The antibody covered a broad surface of a Vagococcus DNA topoisomerase, possibly a single domain of the enzyme. Its heavy chain lay across strands and their connecting loops, while its light chain reached a neighboring helix and strand. The structures and the effects of each substitution were all predicted, not measured.

Target: MTKINFPKGAERYFINHNRWEAVKVMKTLYQSGYRWIARDYESESLMLYNLKPKKYMDISSWGYRESDYNNSMMAESIKNTDITEIRWKNQQPTDLGQFIKDNEVEESEWKRTRI

Starting antibody: VH: EVQLEESGGGLVTPGGSLRLSCAASGYTIRKYDMSWVRQTPEKRLEWVAFIRPGGGVTSYPDTVKGRFTISRDDAKNTLYLQMSSLQSEDTAMYYCTRLYGKTPDYWGRGTTLTVSS VL: QAVVTQESALTTSPGETVTLTCRSSTGAITPLMNVNWVQEKPDHLFTGLIGADNKRLAGVPVRFSGSLIGGKAALTITGAQTEDEAIYFCALSFLSKKVFGGGTKLTVL

Backbone model:
């Protein structure tokens, strides 16, 4: 484990920056047709899907249903450990559009958070 | 101990088809992302296919998309790469890899594909 | 398309510290990218070294460490050993794009 011990304000600044950058990428993916986001067991990445994924306990991951295999399935990933509310314990995947709406901030707003 | 053994390589003429197999031992592939990576004669490494647990999520670079299909048979503990419309630039050593957090941590010894007229 | 650039060759001596670098043609490597390091030893023996967030993979000696410095990824071998003579590849992953560097041949004399 490579945790770095920062002053409290500095840690919050990096968390806010990493979250803002991830949401910026999510907006681009939303425009490309992605609609769902989830996190596999102990994963450092968020998985994004265009169709609603199912949680598979026996393989510790989210994935498409077999009924969707003939559809235009898309998947992407974003490395991020600062969006902790999207977690394996969640019973449903997260709606990407709503997440963006709830977490969108202007660059100037998060940068004004002084360390 | 984890071992990956590729097979099915050989000599193919342009436009031909071939299927590679990768038998895994020392672990079960069921919960792991798996991939194929190739090394060209110029020693460059290129990712060519990716598959998640369950098999429903795959991805490919544009250079092989539509021509290559990765699949897995978890019951046989085996990974496959079906290749079609082969071109001379597909000539390479093909490696089966296990992924840990998107990182290929274990590799097979490779199987050679040569595409030549 | 992104091009990932590494030193073509480096020479070091047993006990020395050596740092290999990995750079993207598209600009600085950011925390959203996965950086991986892979070792190739003679007769096509590939093993993973460094995974996401610069974590050493299981069984990798502690002398290997990954870092992100000045927008470049780096692999540092602290106290190089003769068995570390190998080719080292970095790989950058962002979204569904995965690109390997050209590899650095490390000679340990």
């Amino acid at each position: 484990m490579t945790k770095i011990n920062f002053p409290k304000g500095a840690e919050r600044y990096f968390i806010n920056h990493n979250r803002w950058e991830a949401v910026k990428v999510m907006k681009t993916l939303y425009q490309s047709g992605y609609r769902w986001i989830a996190r596999d067991y102990e994963s450092e990445s968020l998985m994004l899907y265009n169709l609603k994924p199912k949680k598979y306990m026996d393989i510790s991951s989210w994935g498409y249903r077999e009924s969707d295999y003939n559809n235009s399935m898309m998947a992407e990933s974003i490395k991020n450990t600062d969006i902790t509310e999207i977690r394996w314990k969640n019973q449903q995947p997260t709606d990407l559009g709503q997440f963006i709406k709830d977490n969108e901030v202007e660059e100037s707003e998060w940068k004004r958070t002084r360390i | 101990e984890v071992q990956l053994e590729e097979s099915g390589g050989g000599l193919v003429t342009p436009g031909g088809s071939l299927r590679l197999s990768c038998a895994a031992s020392g672990y079960t592939i069921r919960k792991y992302d798996m991939s194929w990576v190739r090394q060209t004669p110029e020693k460059r490494l290129e990712w060519v296919a990716f598959i998640r647990p369950g098999g429903g999520v795959t991805s490919y670079p544009d250079t092989v998309k539509g021509r290559f299909t990765i699949s897995r048979d978890d019951a046989k503990n085996t990974l496959y790469l079906q290749m079609s419309s082969l071109q001379s630039e597909d000539t390479a050593m093909y490696y089966c890899t296990r992924l840990y957090g998107k990182t290929p941590d274990y590799w097979g010894r490779g199987t050679t594909l040569t595409v030549s007229s | 398309q992104a091009v990932v650039t590494q030193e073509s060759a480096l020479t070091t001596s047993p006990g020395e510290t050596v740092t290999l670098t990995c750079r993207s043609s598209t600009g600085a490597i950011t925390p959203l990218m996965n950086v991986n390091w892979v070792q190739e030893k003679p007769d096509h023996l590939f093993t993973g070294l460094i995974g996401a967030d610069n974590k050493r993979l299981a069984g990798v000696p502690v002398r290997f460490s990954g870092s992100l410095i000045g927008g470049k990824a780096a692999l540092t071998i602290t106290g190089a050993q003769t068995e570390d003579e190998a080719i080292y590849f970095c790989a950058l992953s962002f979204l569904s794009k995965k690109v390997f560097g050209g590899g650095t041949k490390l000679t340990v004399l």

Numbering runs sequentially along each chain, and residues without a heavy-chain or light-chain label belong to the target. At the start, the heavy chain touched acidic D40 and D58 and nonpolar M47 and I59. The light chain met the helix from E21 to L29 and the strand residues E76 and K79.

## Design 1

Heavy-chain K31F with light-chain A52K and S96K ranked far worse than the starting antibody. Heavy-chain K31 in CDR-H1 had rested against I59, and light-chain S96 in CDR-L3 had hydrogen-bonded to E76. Lysine might seem suited to that glutamate, but no reliable binding arrangement emerged to show any new contacts.

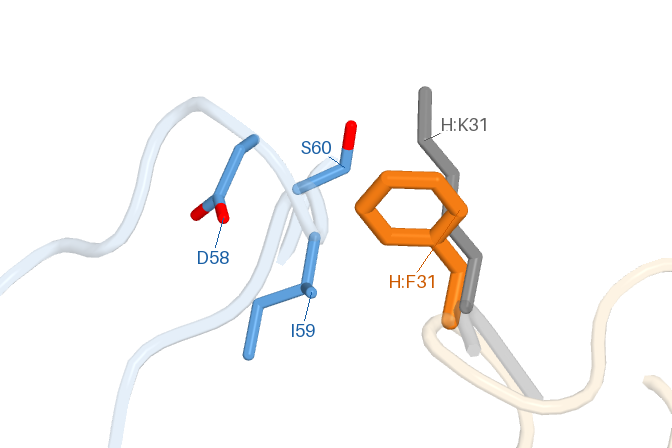
Heavy-chain K31F overlaid on the earlier pose near D58, I59 and S60, with the old side chain gray, the new orange and target residues blue. These views use one predicted model apiece and draw its polar contacts as dashes; the text goes by what most predictions agree on, which may be fewer bonds.

## Design 2

Combining heavy-chain K31N with light-chain P31H and S96D was computed to be strongly unfavorable. Light-chain P31 in CDR-L1 had offered a backbone hydrogen bond to K79. The new aspartate may have repelled E76, though the pose was too uncertain to tell.

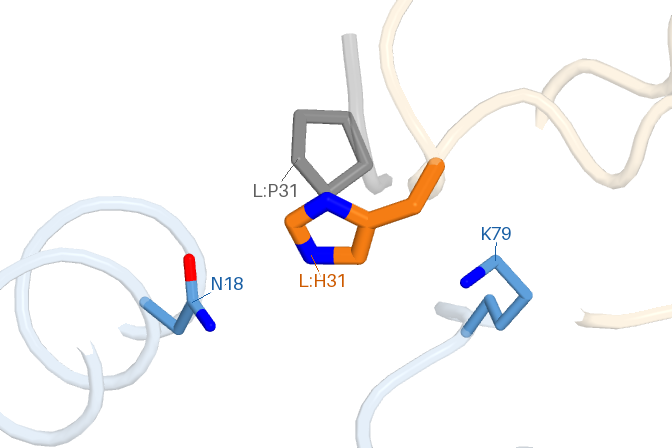
Light-chain P31H overlaid on the earlier pose, with N18 and K79.

## Design 3

Heavy-chain R52N and K102N together ranked much worse. The lysine had only grazed the target, but the CDR-H2 arginine had paired with D40, lain against M47 and hydrogen-bonded to the W62 backbone. Short, neutral asparagine probably could not replace this, and the antibody found no convincing placement.

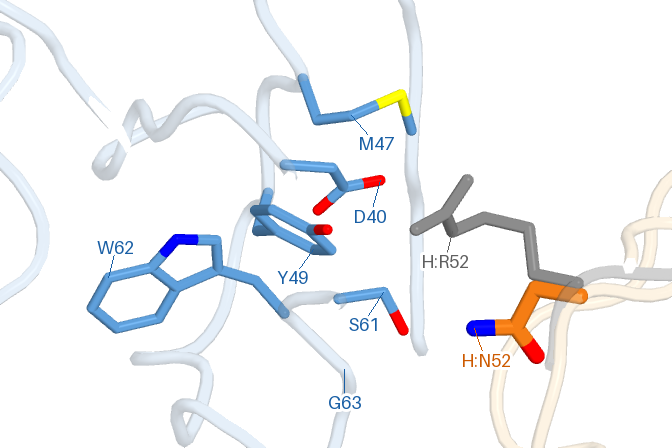
Heavy-chain R52N overlaid on the earlier pose, with D40, M47 and W62.

## Design 4

Heavy-chain G54A and G101N ranked better and became the running best. Heavy-chain A54 in CDR-H2 traded glycine's backbone hydrogen bond to Y69 for packing against Y56. In CDR-H3, heavy-chain N101 hydrogen-bonded to E44, where glycine had made no steady contact. Either addition may have outweighed the loss of contact between heavy-chain P53 and I59.

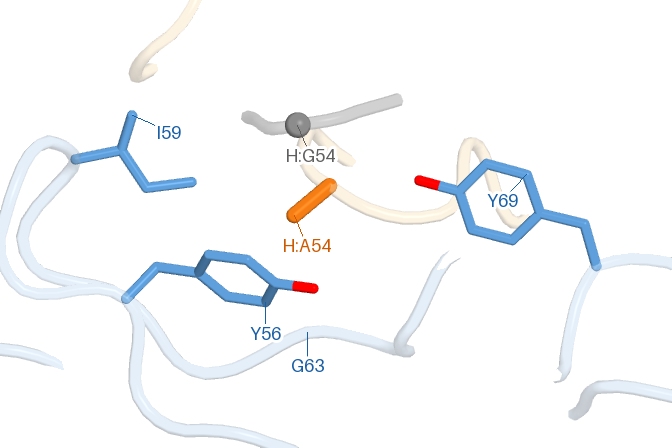
Heavy-chain G54A, with Y56, I59 and Y69.

## Design 5

Adding heavy-chain A54T and light-chain L32D and D53N proved highly unfavorable in the calculation, leaving no dependable pose. Light-chain L32 had covered E21 and A22, so aspartate there risked repelling the glutamate. Neutralizing light-chain D53 in CDR-L2 also removed K79's salt-bridge partner.

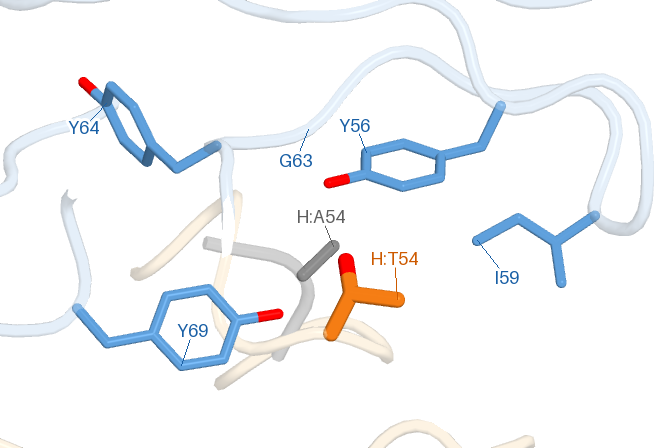
Heavy-chain A54T, with Y56, I59 and Y69.

## Design 6

Heavy-chain A54L and Y100K with light-chain N34D ranked better, and all were carried forward. The leucine reached I59 as well as Y56, plausibly filling a hydrophobic patch more completely. Light-chain D34 lay against K79 as asparagine had, now with complementary charge. Neither residue at heavy-chain 100 made steady contact, and light-chain P31 lost its hydrogen bond to K79.

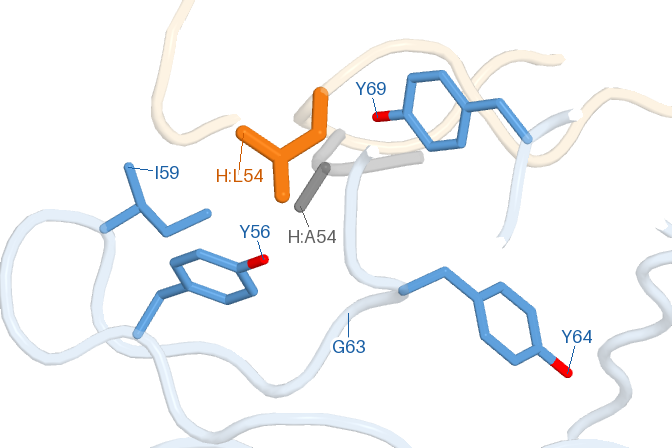
Heavy-chain A54L, with Y56, I59 and G63.

## Design 7

With heavy-chain L54A and light-chain D53F and F94L, the antibody ranked far below the running best and could not be placed reliably. Light-chain F94 had only brushed V25. Alanine had worked earlier at heavy-chain 54, so suspicion fell more on the light chain, particularly on replacing K79's acidic partner with a bulky ring.

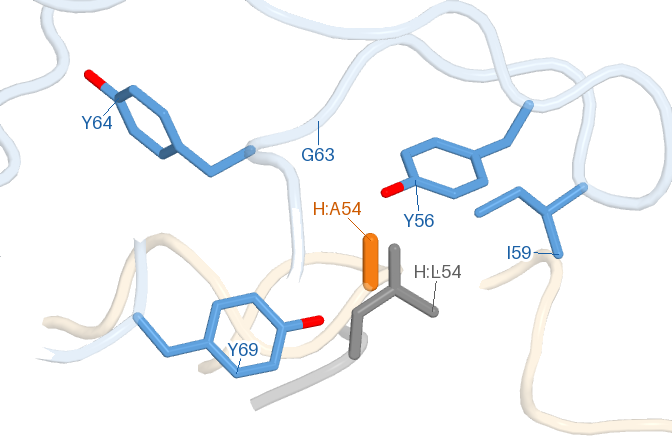
Heavy-chain L54A, with Y56 and I59.

## Design 8

The pair heavy-chain L54F and N101T was computed to be very unfavorable. Leucine had fitted against Y56 and I59, while asparagine by now only skimmed E42 to E44. A rigid ring may have been too large, but without a trustworthy pose this remained conjecture.

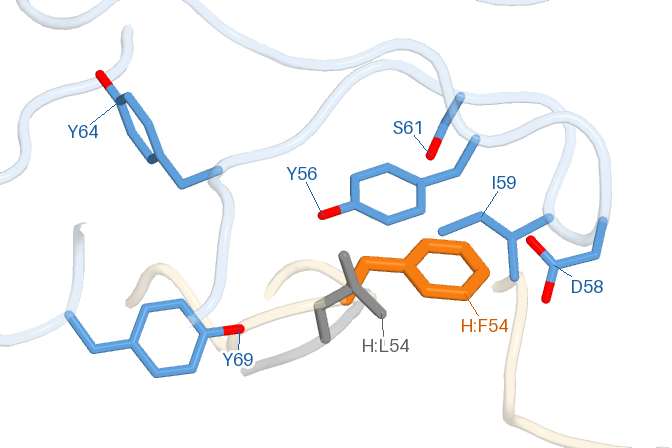
Heavy-chain L54F overlaid on the earlier pose, with Y56, I59 and Y69.

## Design 9

Heavy-chain R52Y and K102S ranked better, giving a new running best. Tyrosine gave up the bonds to D40 and W62 but lay against M47 and A75, while serine lost lysine's hydrogen bond to S77. Light-chain P31 gained contact with N18 and regained K79, and light-chain D53 escaped its like-charge encounter with E44. Better packing and less repulsion apparently compensated for the lost bonds.

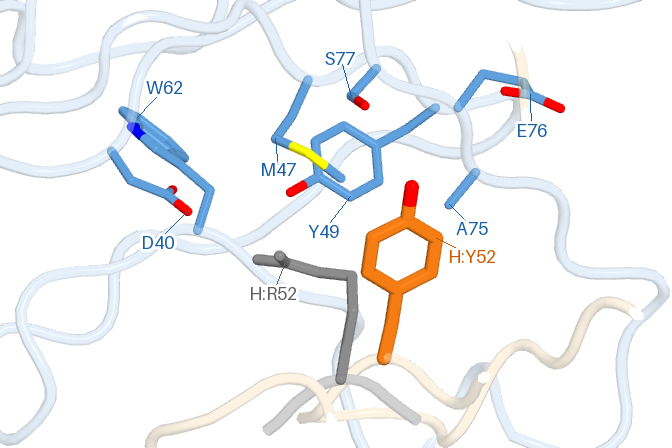
Heavy-chain R52Y, with D40, M47 and A75.

## Design 10

Heavy-chain I29F and Y52R plus light-chain N54G ranked far worse. Arginine restored the D40 salt bridge, but the pose shifted and heavy-chain V57 left M73 and M74. The other substituted positions had no steady target contact before or after, so any effect of theirs was probably indirect.

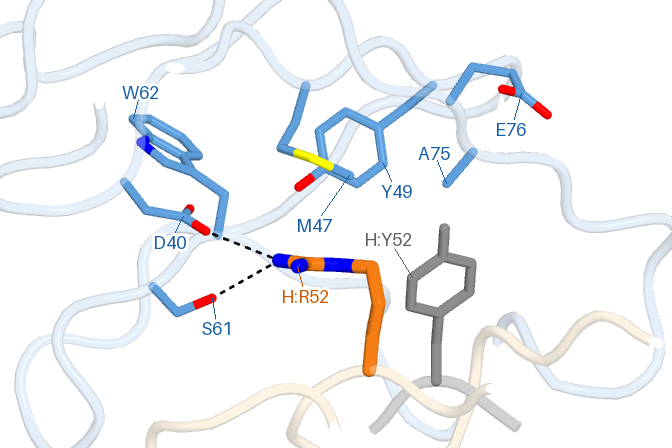
Heavy-chain Y52R, with D40, M47 and A75.

## Design 11

The calculation was strongly unfavorable for heavy-chain Y52F with light-chain P31Y and L95R, and no credible pose remained. The heavy-chain substitution removed only a hydroxyl. More drastically, the others replaced the compact proline against N18 and put a charge where leucine had touched V25 and E76.

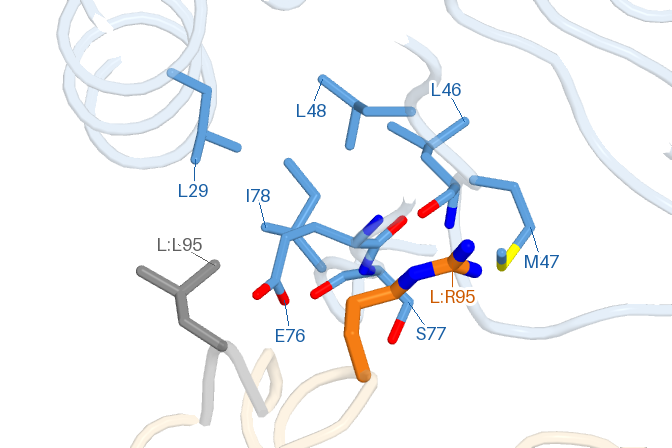
Light-chain L95R overlaid on the earlier pose, with L29, E76 and I78.

## Design 12

Heavy-chain K31R with light-chain L95I and S96H also ranked much worse, without a settled pose. The arginine and isoleucine were conservative replacements beside I59 and V25, respectively. Histidine may have crowded the spot where serine hydrogen-bonded to E76.

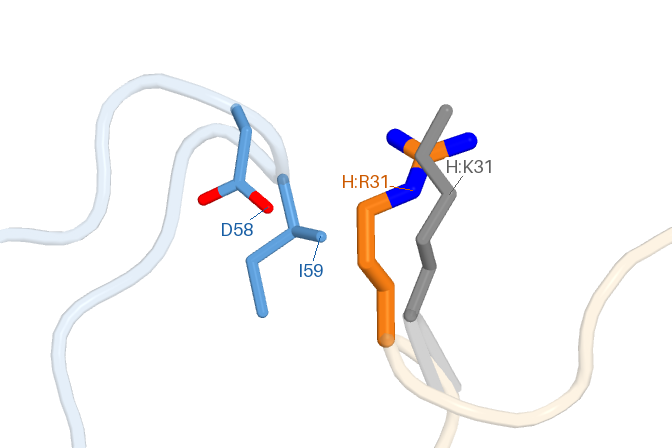
Heavy-chain K31R overlaid on the earlier pose, with D58 and I59.

## Design 13

Heavy-chain Y52R and light-chain D53E ranked level with the running best and were not kept. Arginine exchanged A75 packing for the D40 salt bridge, and glutamate preserved the pairing with K79. This suggested that arginine alone had not caused the drop in design 10.

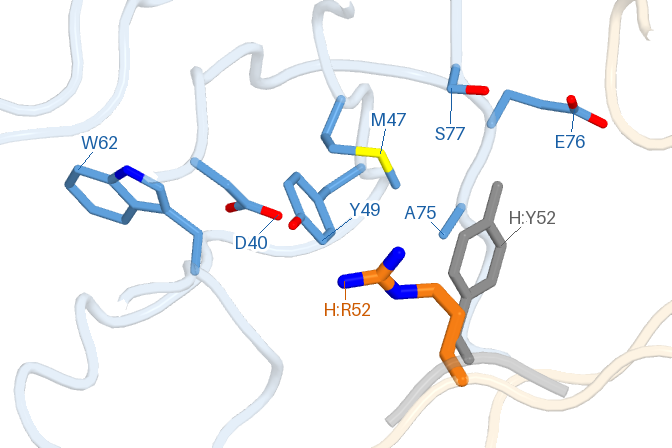
Heavy-chain Y52R, with D40, M47 and A75.

## Design 14

Heavy-chain K31W and Y52V with light-chain L95N were computed to be markedly unfavorable, and their placement was uncertain. Tryptophan added bulk beside I59, valine was perhaps too short for M47 and A75, and asparagine put a polar group near V25.

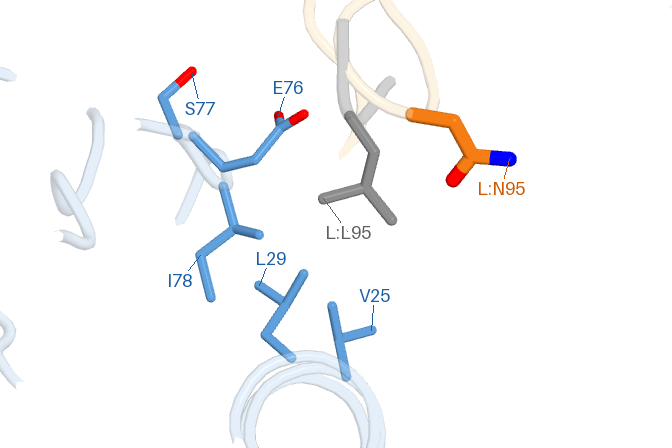
Light-chain L95N overlaid on the earlier pose, with V25, L29 and E76.

## Design 15

Heavy-chain G55S and V57N with light-chain L32M ranked far worse, again lacking a reliable pose. The glycine backbone had hydrogen-bonded to Y69, and the leucine had covered E21 and A22. Valine had nestled among Y64, M73, M74 and A75, a largely nonpolar site likely to disfavor asparagine.

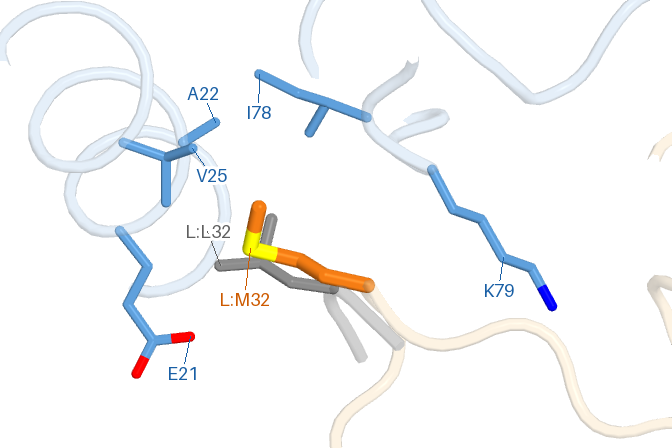
Light-chain L32M, with E21, A22 and V25.

## Design 16

Heavy-chain Y52R and P104L with light-chain N54G ranked better and were kept. Arginine again paired with D40, and the glycine lightly touched M1 and T2. Heavy-chain N101 engaged Y41 and S43, while light-chain A52 gained a backbone hydrogen bond to K79 as light-chain P31 lost its own. Design 10 had differed only in carrying heavy-chain I29F instead of P104L. Neither position made steady contact, so the contrast may reflect loop shape.

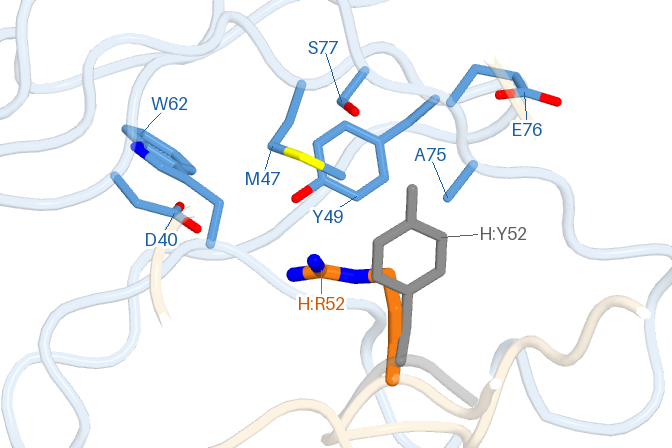
Heavy-chain Y52R, with D40, M47 and W62.

## The resulting antibody

Design 16 was the overall best, ranking far above the start with a confidently predicted interface. It carried heavy-chain G54L, Y100K, G101N, K102S and P104L, and light-chain N34D and N54G.

Final antibody: VH: EVQLEESGGGLVTPGGSLRLSCAASGYTIRKYDMSWVRQTPEKRLEWVAFIRPLGGVTSYPDTVKGRFTISRDDAKNTLYLQMSSLQSEDTAMYYCTRLKNSTLDYWGRGTTLTVSS VL: QAVVTQESALTTSPGETVTLTCRSSTGAITPLMDVNWVQEKPDHLFTGLIGADGKRLAGVPVRFSGSLIGGKAALTITGAQTEDEAIYFCALSFLSKKVFGGGTKLTVL

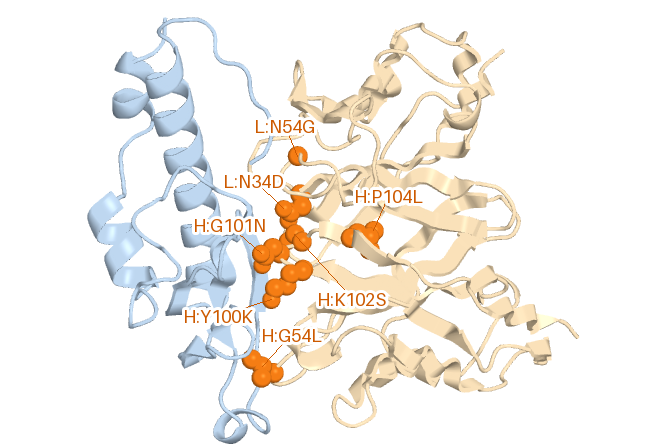
The final complex, with the target pale blue, the antibody pale orange and side chains differing from the start as orange spheres.

## What this target wants

On the heavy-chain side, the predictions favored leucine at 54 against Y56 and I59, valine at 57 against Y64, M73 and A75, and a large residue at 52 over M47, either arginine reaching D40 or tyrosine reaching A75. Heavy-chain R30 paired with D58, heavy-chain K31 covered I59, and heavy-chain K100 and N101 hydrogen-bonded to the target backbone.

On the light-chain side, they favored nonpolar residues at 31, 32, 94 and 95 along the helix, a small serine at 96 for E76, and acidic residues at 34 and 53 near K79, although the final pose had no salt bridge there.

Designs that made the nonpolar contacts polar, or replaced heavy-chain K31 or light-chain S96, ranked far worse. Because substitutions always came in groups, these are combinations to avoid rather than verdicts on single residues.